# Fitting a helical minibinder to thioredoxin domain-containing protein 17

Near the C-terminus of thioredoxin domain-containing protein 17 from Pancrustacea, a proline-bearing loop leads into a short strand, beside a helix that carries both greasy and charged side chains. This is the surface our 66-residue minibinder covers.

Target sequence: MAQKFEVSGLDEYKEKLESLSSSGKTIIAMFSGGKDPATGQSWCPDCVVAQPVVDKAVSQASEDFIYVYCSVGGRDFWKDKNCVFRTDPSLKLKSVPTLIKVGTPQRLEEAQCANPKLVEMLFED

Starting binder sequence: SSEAEERAERRARNRREIPILQRDLRKARRRLAAAERDDAGDLAVIQYLRGYIRFIKRYIAFLRQN

The predicted pose of the binder on its target:
């Protein structure tokens, strides 16, 4: 089972990646719309649909993987064209949910994150 | 100059990235071939891999030029 971490915002994400840099493990990061306080669920419907698929893949992944869940914040924050998750050179997110195999060009976006075969493929060497 | 040094550093980083991307491209091509042979092959997987391969080829070409 992959080790799991949860962070919120770009600074926490970058700090977490830095803390994991010497692990020698492959990091899979999920970027998701933050939780709506009224419902306890992400404001992003595609993120809600993808989460159970991602959770299953994480539960089945080998110890060679680390999973980092990162909230991109509230809907208005994310929708700003100058949102730091959209402009950061290492991320340049276009949508949520997005799954990234850190340090590689492999990423899944939107409905792809709800496809079990695609998500499982990220957790392969 | 400082600008020339920055350009040289960028080109060196690009050159170091190309072999890594070439290995990734070989893996993606093998996965695509396997998915295409599978009678129960997932079209979404095939389409993803075809797009990914196209992107990596273009990115390698970009890095060679810059």
């Amino acid at each position: 089972m992959a080790q799991k971490f949860e962070v919120s915002g770009l600074d926490e994400y970058k700090e977490k990646l830095e803390s994991l840099s010497s692990s020698g493990k492959t990091i899979i990061a999920m970027f998701s719309g933050g939780k709506d306080p009224a419902t306890g669920q992400s404001w992003c419907p595609d993120c809600v649909v993808a989460q159970p698929v991602v959770d299953k893949a994480v539960s089945q992944a080998s110890e060679d993987f680390i999973y980092v869940y990162c909230s991109v914040g509230g809907r208005d924050f994310w929708k700003d064209k100058n949102c730091v998750f959209r402009t950061d050179p290492s991320l340049k997110l276009k949508s949520v949910p997005t799954l990234i195999k850190v340090g590689t060009p492999q990423r899944l976006e939107e409905a792809q994150c709800a496809n079990p075969k695609l998500v499982e493929m990220l957790f392969e060497d | 100059s400082s600008e020339a040094e920055e350009r040289a550093e960028r080109r060196a980083r690009n050159r170091r990235e190309i072999p890594i991307l070439q290995r990734d491209l070989r893996k993606a091509r093998r996965r695509l071939a396997a998915a295409e042979r599978d009678d129960a092959g997932d079209l979404a997987v095939i389409q993803y891999l075809r797009g990914y391969i196209r992107f990596i080829k273009r990115y390698i070409a970009f890095l060679r030029q810059n």

The loop holds the target's Pro105 and Gln106, the strand Arg107 and Leu108, and the helix Lys117, Leu118 and Met121. All structures and binding changes here come from a computational model, not from measurement. Each mutant is built on, and compared with, the best binder so far, called the working design.

## 1. Leucine 21 to asparagine

Leu21, on the binder's first helix, rests against the target's Pro105. Once asparagine is introduced, the predicted interaction weakens. The mutant has no reliable docked position, but losing a nonpolar contact with the proline ring is a plausible cost.

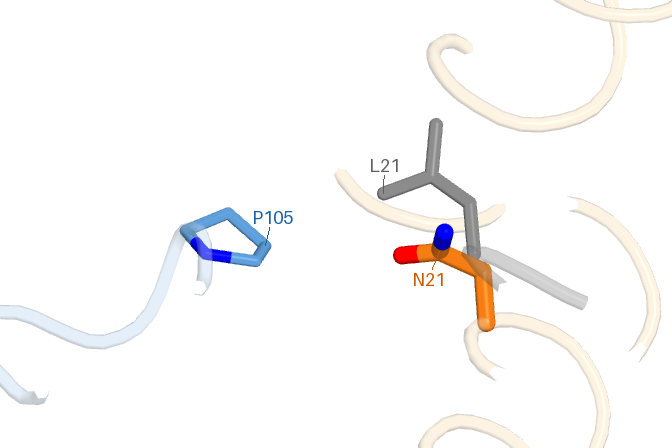
Leucine 21 (gray) to asparagine (orange), with the target's Pro105 in blue. Here and below, any dashes link polar atoms that lie close in one sampled model; the text counts only contacts that most of the models share.

## 2. Tyrosine 52 to lysine

Tyr52, on the binder's second helix, lies across the target's Pro105 and Gln106. With lysine there, the binder is predicted to bind far more loosely. Its placement becomes uncertain; a flexible, charged chain is probably a poor substitute for a broad ring.

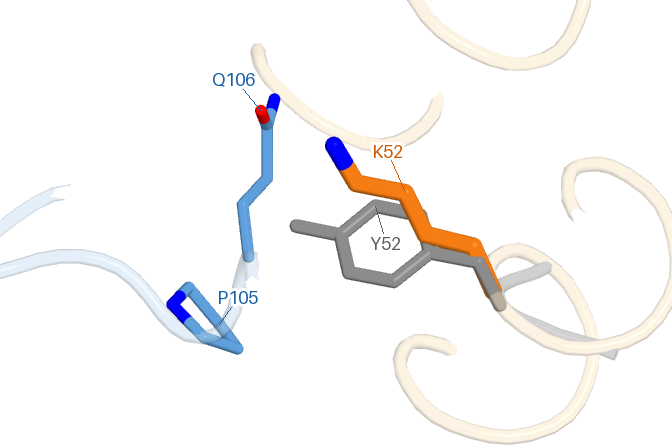
Tyrosine 52 to lysine, laid onto the earlier design's pose beside the target's Pro105 and Gln106.

## 3. Aspartate 24 to leucine, arginine 54 to glutamate

The binder's Asp24, on the first helix, grazes the target's Gln106, while Arg54, on the second, has no lasting contact. This mutant is a stronger predicted binder and becomes the working design. Leu24 settles against Pro105, and Glu54 stays out of the interface. Either the nonpolar contact or the altered charges could be responsible.

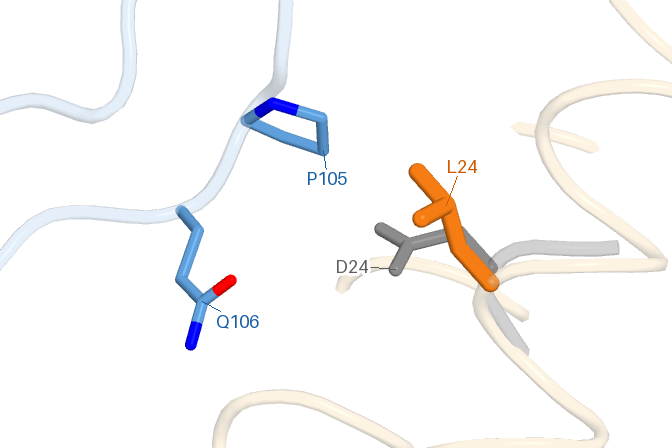
Aspartate 24 to leucine, with the target's Pro105 and Gln106.

## 4. Tyrosine 48 to tryptophan, tyrosine 52 to lysine, lysine 57 to leucine

On the binder's second helix, Tyr48 sits against the target's Leu108, Leu118 and Met121 and hydrogen-bonds to the Arg107 backbone. Tyr52 covers Pro105 and Gln106, and Lys57 has no regular partner. Once these mutations are introduced, the modelled interaction weakens sharply. No dependable pose emerges. Lys52 is the natural suspect, having been costly alone.

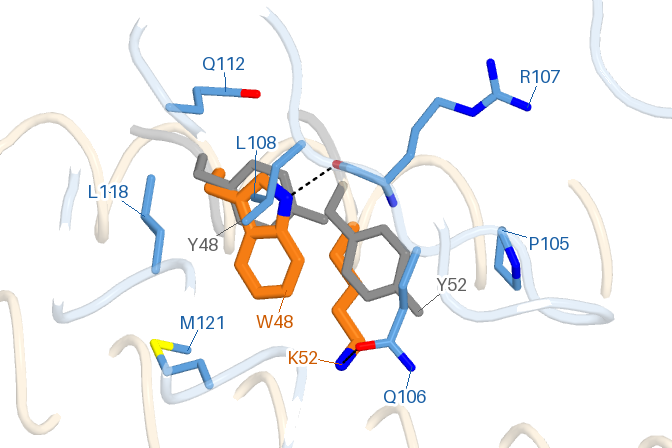
Tyrosine 48 to tryptophan and tyrosine 52 to lysine, with target residues including Pro105, Gln106, Leu108 and Met121.

## 5. Phenylalanine 55 to serine

Phe55, on the binder's second helix, presses on the target's Pro105. With serine in its place, the binder is predicted to bind more tightly, and the mutation is kept.

Ser55 only brushes the proline, while the binder's Tyr48 gains a hydrogen bond to Gln106. Meanwhile Leu24 leaves Pro105, Asp42 stops packing against the target's Lys117, and Arg31 loses a hydrogen bond to the target's Asp125 backbone. Removing the bulky ring may let the binder settle more favorably.

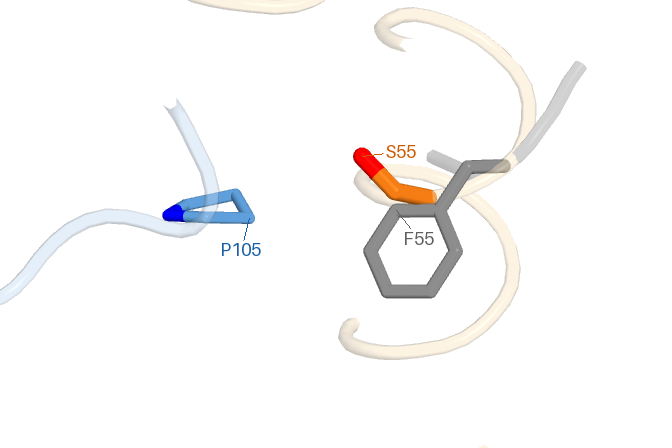
Phenylalanine 55 to serine, with the target's Pro105.

## 6. Leucine 21 to tyrosine

The binder's Leu21 still leans on the target's Pro105. The tyrosine mutant is a weaker predicted binder than the working design. Yet Tyr21 meets Thr104 and Pro105 and hydrogen-bonds to the Gly103 backbone, while the binder's Leu49 reaches Met121 and its Tyr59 reaches Pro105. These added contacts do not explain the result.

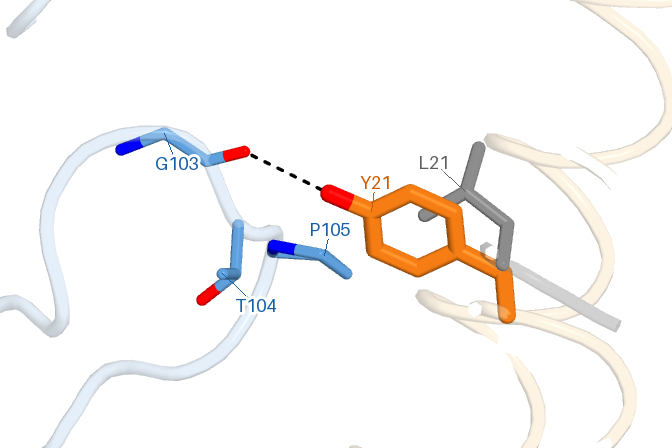
Leucine 21 to tyrosine, with the target's Gly103, Thr104 and Pro105.

## 7. Leucine 21 to asparagine

This mutation again replaces the leucine touching the target's Pro105, now in a binder carrying Leu24, Glu54 and Ser55. Once it is introduced, the predicted interaction strengthens, and Asn21 joins the working design.

Asn21 hardly reaches the proline, and the binder's Tyr59 packs there instead. The same mutation hurt in mutant 1, so its effect depends on the rest of the binder. Perhaps the absence of Phe55 allows a different arrangement around the loop.

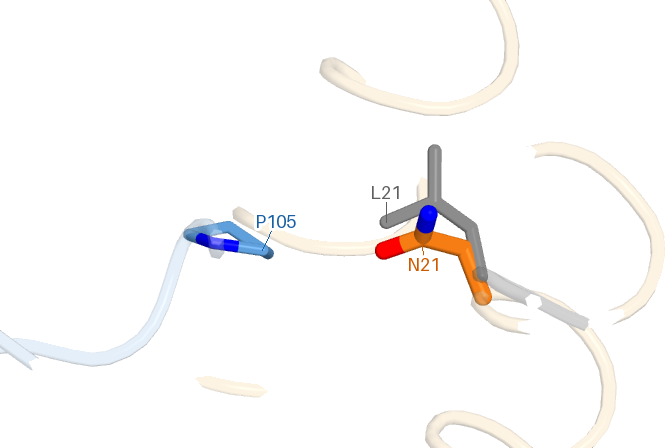
Leucine 21 to asparagine, with the target's Pro105.

## 8. Arginine 31 to leucine, tyrosine 48 to arginine, serine 55 to asparagine

Arg31, on the binder's first helix, lies along the target's Met121 and forms a salt bridge with Glu124. Tyr48 bonds to Gln106 and covers Leu108, Leu118 and Met121, while Ser55 skims Pro105. With all three replaced, the binder is expected to bind far more loosely. It cannot be placed reliably. Likely costs are the missing salt bridge and a charge set against a greasy patch.

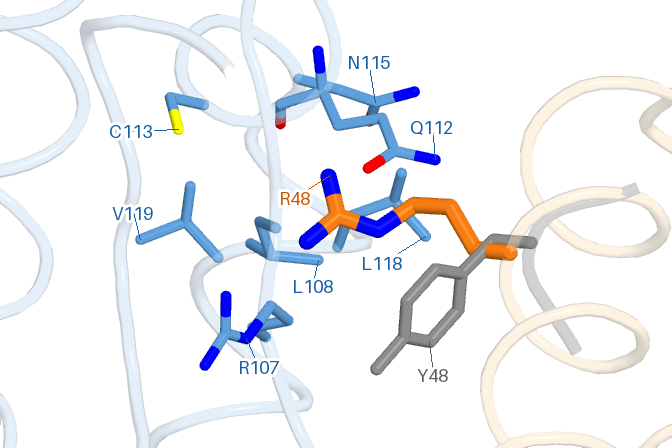
Tyrosine 48 to arginine, laid onto the earlier design's pose near target residues including Arg107, Leu108 and Leu118.

## 9. Arginine 31 to valine

Here the binder's Arg31, partner of the target's Met121 and Glu124, changes alone. The mutant is a far weaker predicted binder than the working design. Val31 scarcely reaches Met121 and cannot form a salt bridge, suggesting that this position needs arginine's length, its charge, or both.

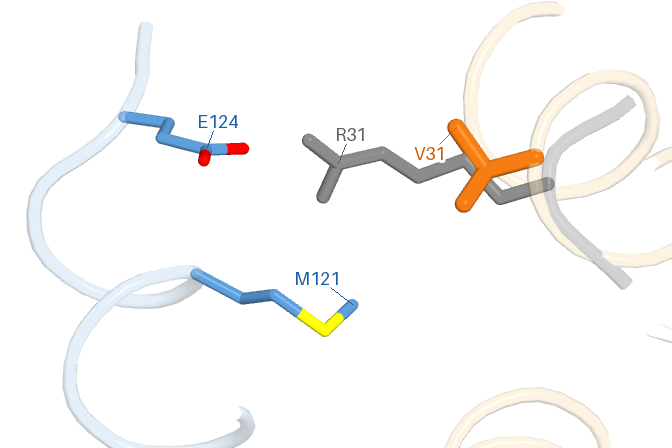
Arginine 31 to valine, with the target's Met121 and Glu124.

## 10. Serine 55 to asparagine

The binder's Ser55 makes only glancing contact with the target's Pro105. Once asparagine is introduced, the computed interaction persists about unaltered, so serine stays. Asn55 grazes Pro105 and Arg107, apparently too lightly to matter.

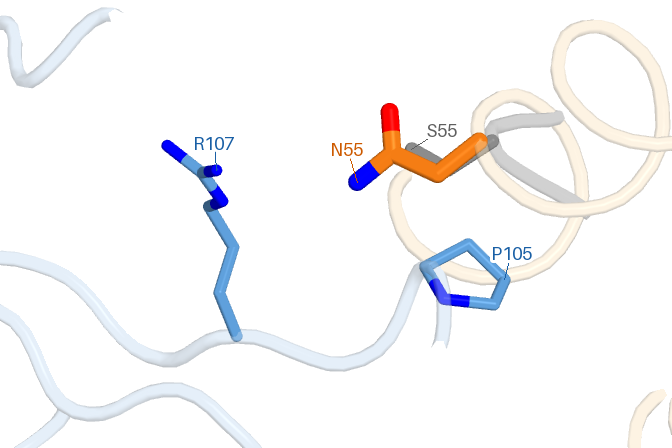
Serine 55 to asparagine, with the target's Pro105 and Arg107.

## 11. Arginine 31 to histidine, tyrosine 52 to valine, serine 55 to tryptophan

The binder's Arg31 engages the target's Met121 and Glu124, Tyr52 covers Pro105 and Gln106, and Ser55 brushes Pro105. With these mutations, the binder is predicted to bind much more loosely. There is no trustworthy pose to inspect. Shortening two interface residues could hurt, as could returning a bulky ring to position 55.

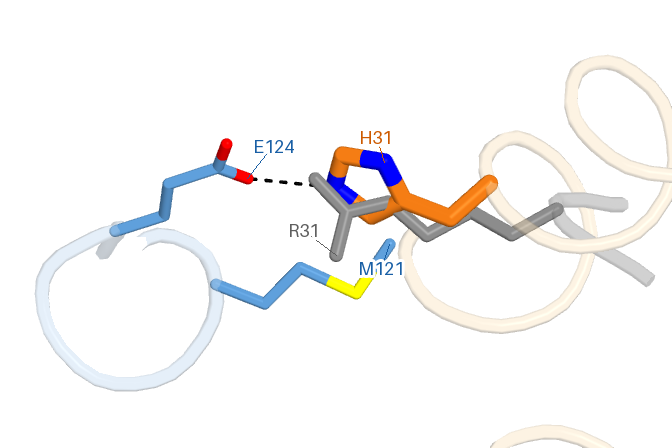
Arginine 31 to histidine, with the target's Met121 and Glu124.

## 12. Alanine 44 to glycine, tyrosine 52 to isoleucine

Ala44, early in the binder's second helix, skims the target's Asn115 and Leu118, and Tyr52 lies over Pro105 and Gln106. This mutant is a far weaker predicted binder than the working design.

Ile52 keeps the tyrosine's partners, and Gly44 grazes Leu118. The binder's Leu49 gains contact with Met121, but Asp42 loses its salt bridge to Lys117, Tyr48 its bond to Gln106, and Ile56 its contact with Pro105. Branched isoleucine may shift the fit, or glycine may loosen the helix.

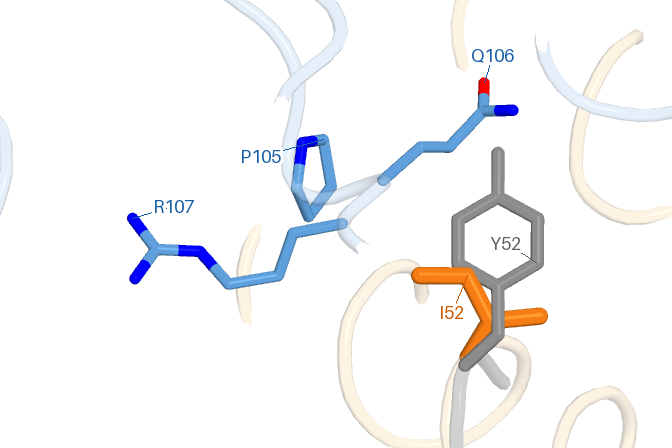
Tyrosine 52 to isoleucine, with the target's Pro105, Gln106 and Arg107.

## 13. Tyrosine 48 to tryptophan, tyrosine 59 to leucine

The binder's Tyr48 bonds to the target's Gln106 and covers the greasy patch, while Tyr59, farther along the helix, rests on Pro105. Once both mutations are introduced, the predicted interaction is essentially unchanged, and neither is kept.

Trp48 covers the same patch plus Gln106 and hydrogen-bonds to the Arg107 backbone. Leu59 stays on Pro105, though the binder's Asp42 loses its salt bridge. Another large aromatic seems acceptable at 48, which adds to the suspicion on Lys52 in mutant 4.

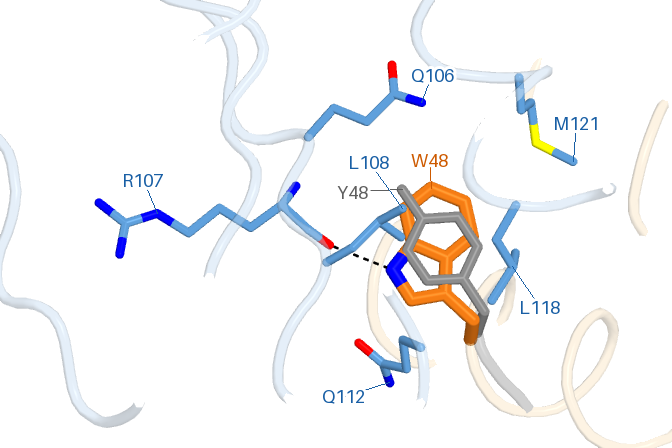
Tyrosine 48 to tryptophan, with target residues including Gln106, Arg107, Leu108, Leu118 and Met121.

## 14. Glycine 41 to asparagine, tyrosine 59 to leucine

Gly41, in the loop between the binder's helices, has no lasting contact, whereas Tyr59 touches the target's Pro105. With both changed, the binder is expected to bind about as before, so the working design stands. Asn41 finds no partner, and the binder's Ile56 leaves Pro105. Leu59 keeps its contact there, which may be enough.

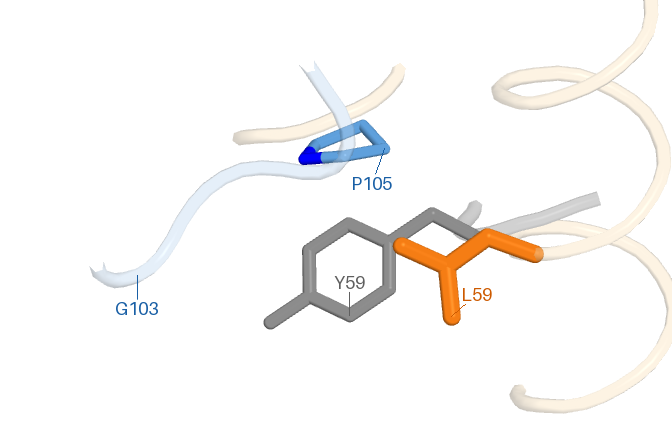
Tyrosine 59 to leucine, with the target's Gly103 and Pro105.

## 15. Tyrosine 59 to histidine

The binder's Tyr59, against the target's Pro105, now changes alone. The mutant is little different from the working design in predicted binding, and tyrosine stays. His59 only skims the proline, so close packing here appears dispensable.

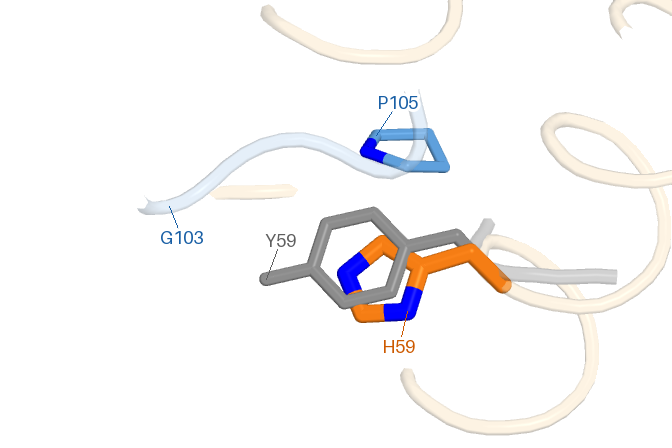
Tyrosine 59 to histidine, with the target's Gly103 and Pro105.

## 16. Leucine 24 to aspartate, serine 55 to aspartate, phenylalanine 62 to lysine

Neither the binder's Leu24 nor Phe62, late in its second helix, contacts the target consistently, and Ser55 just brushes Pro105. Once these mutations are introduced, the predicted interaction strengthens, and all three are kept.

The new side chains touch no more than the old ones, but the binder's Tyr59 gains a hydrogen bond to the target's Gly103 backbone. Charged residues may suit these peripheral positions better, though no single mutation can take the credit.

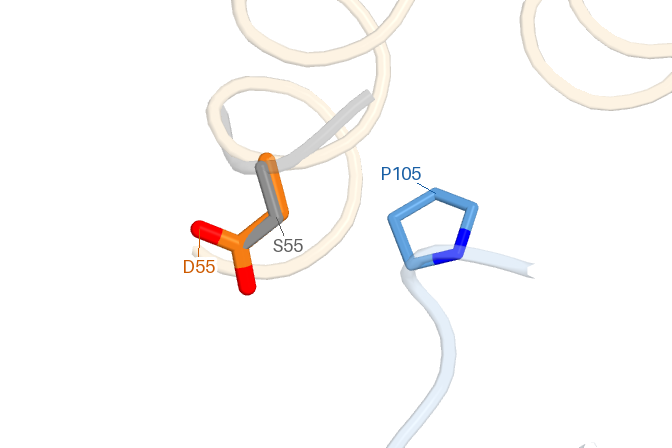
Serine 55 to aspartate, with the target's Pro105.

## The best design

Mutant 16 is the best overall, with far better predicted binding than the start and a confidently modelled interface. It carries Asn21, Glu54, Asp55 and Lys62, with position 24 back at aspartate.

Final binder sequence: SSEAEERAERRARNRREIPINQRDLRKARRRLAAAERDDAGDLAVIQYLRGYIEDIKRYIAKLRQN

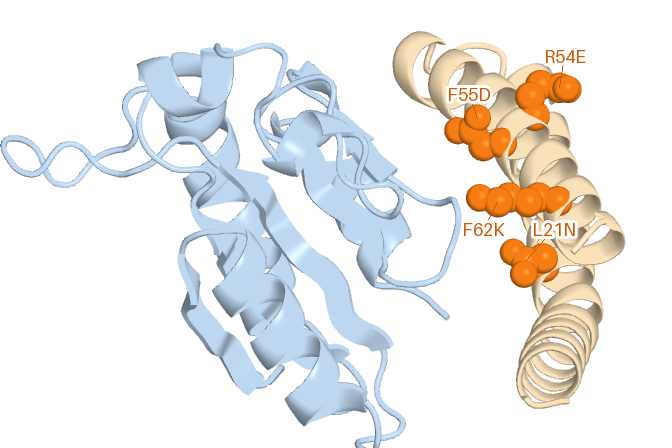
The final complex, with the target pale blue, the binder pale orange and side chains that differ from the start as orange spheres.

## What this target wants

The predictions favor an interface built on binder positions 31, 48 and 52. Arginine at 31 spans the target's Met121 and pairs with Glu124. A large aromatic at 48, tyrosine or apparently tryptophan, covers Leu108, Leu118 and Met121 while offering a hydrogen bond. Tyrosine at 52 both packs against and bonds to Gln106 in the final design.

In support, the binder's Asp42 and Val45 meet the target's Lys117, its Lys27 bonds to the Asp125 backbone, and its Ile56 and more replaceable Tyr59 cover Pro105. Nearby, the predictions favor small polar side chains at 55 and, in the later background only, asparagine at 21.

They disfavor shortening Arg31 or replacing Tyr52, since every mutant that does either fares far worse. They also lean against crowding Pro105 with rings at 21 or 55, where more contact comes with weaker predicted binding.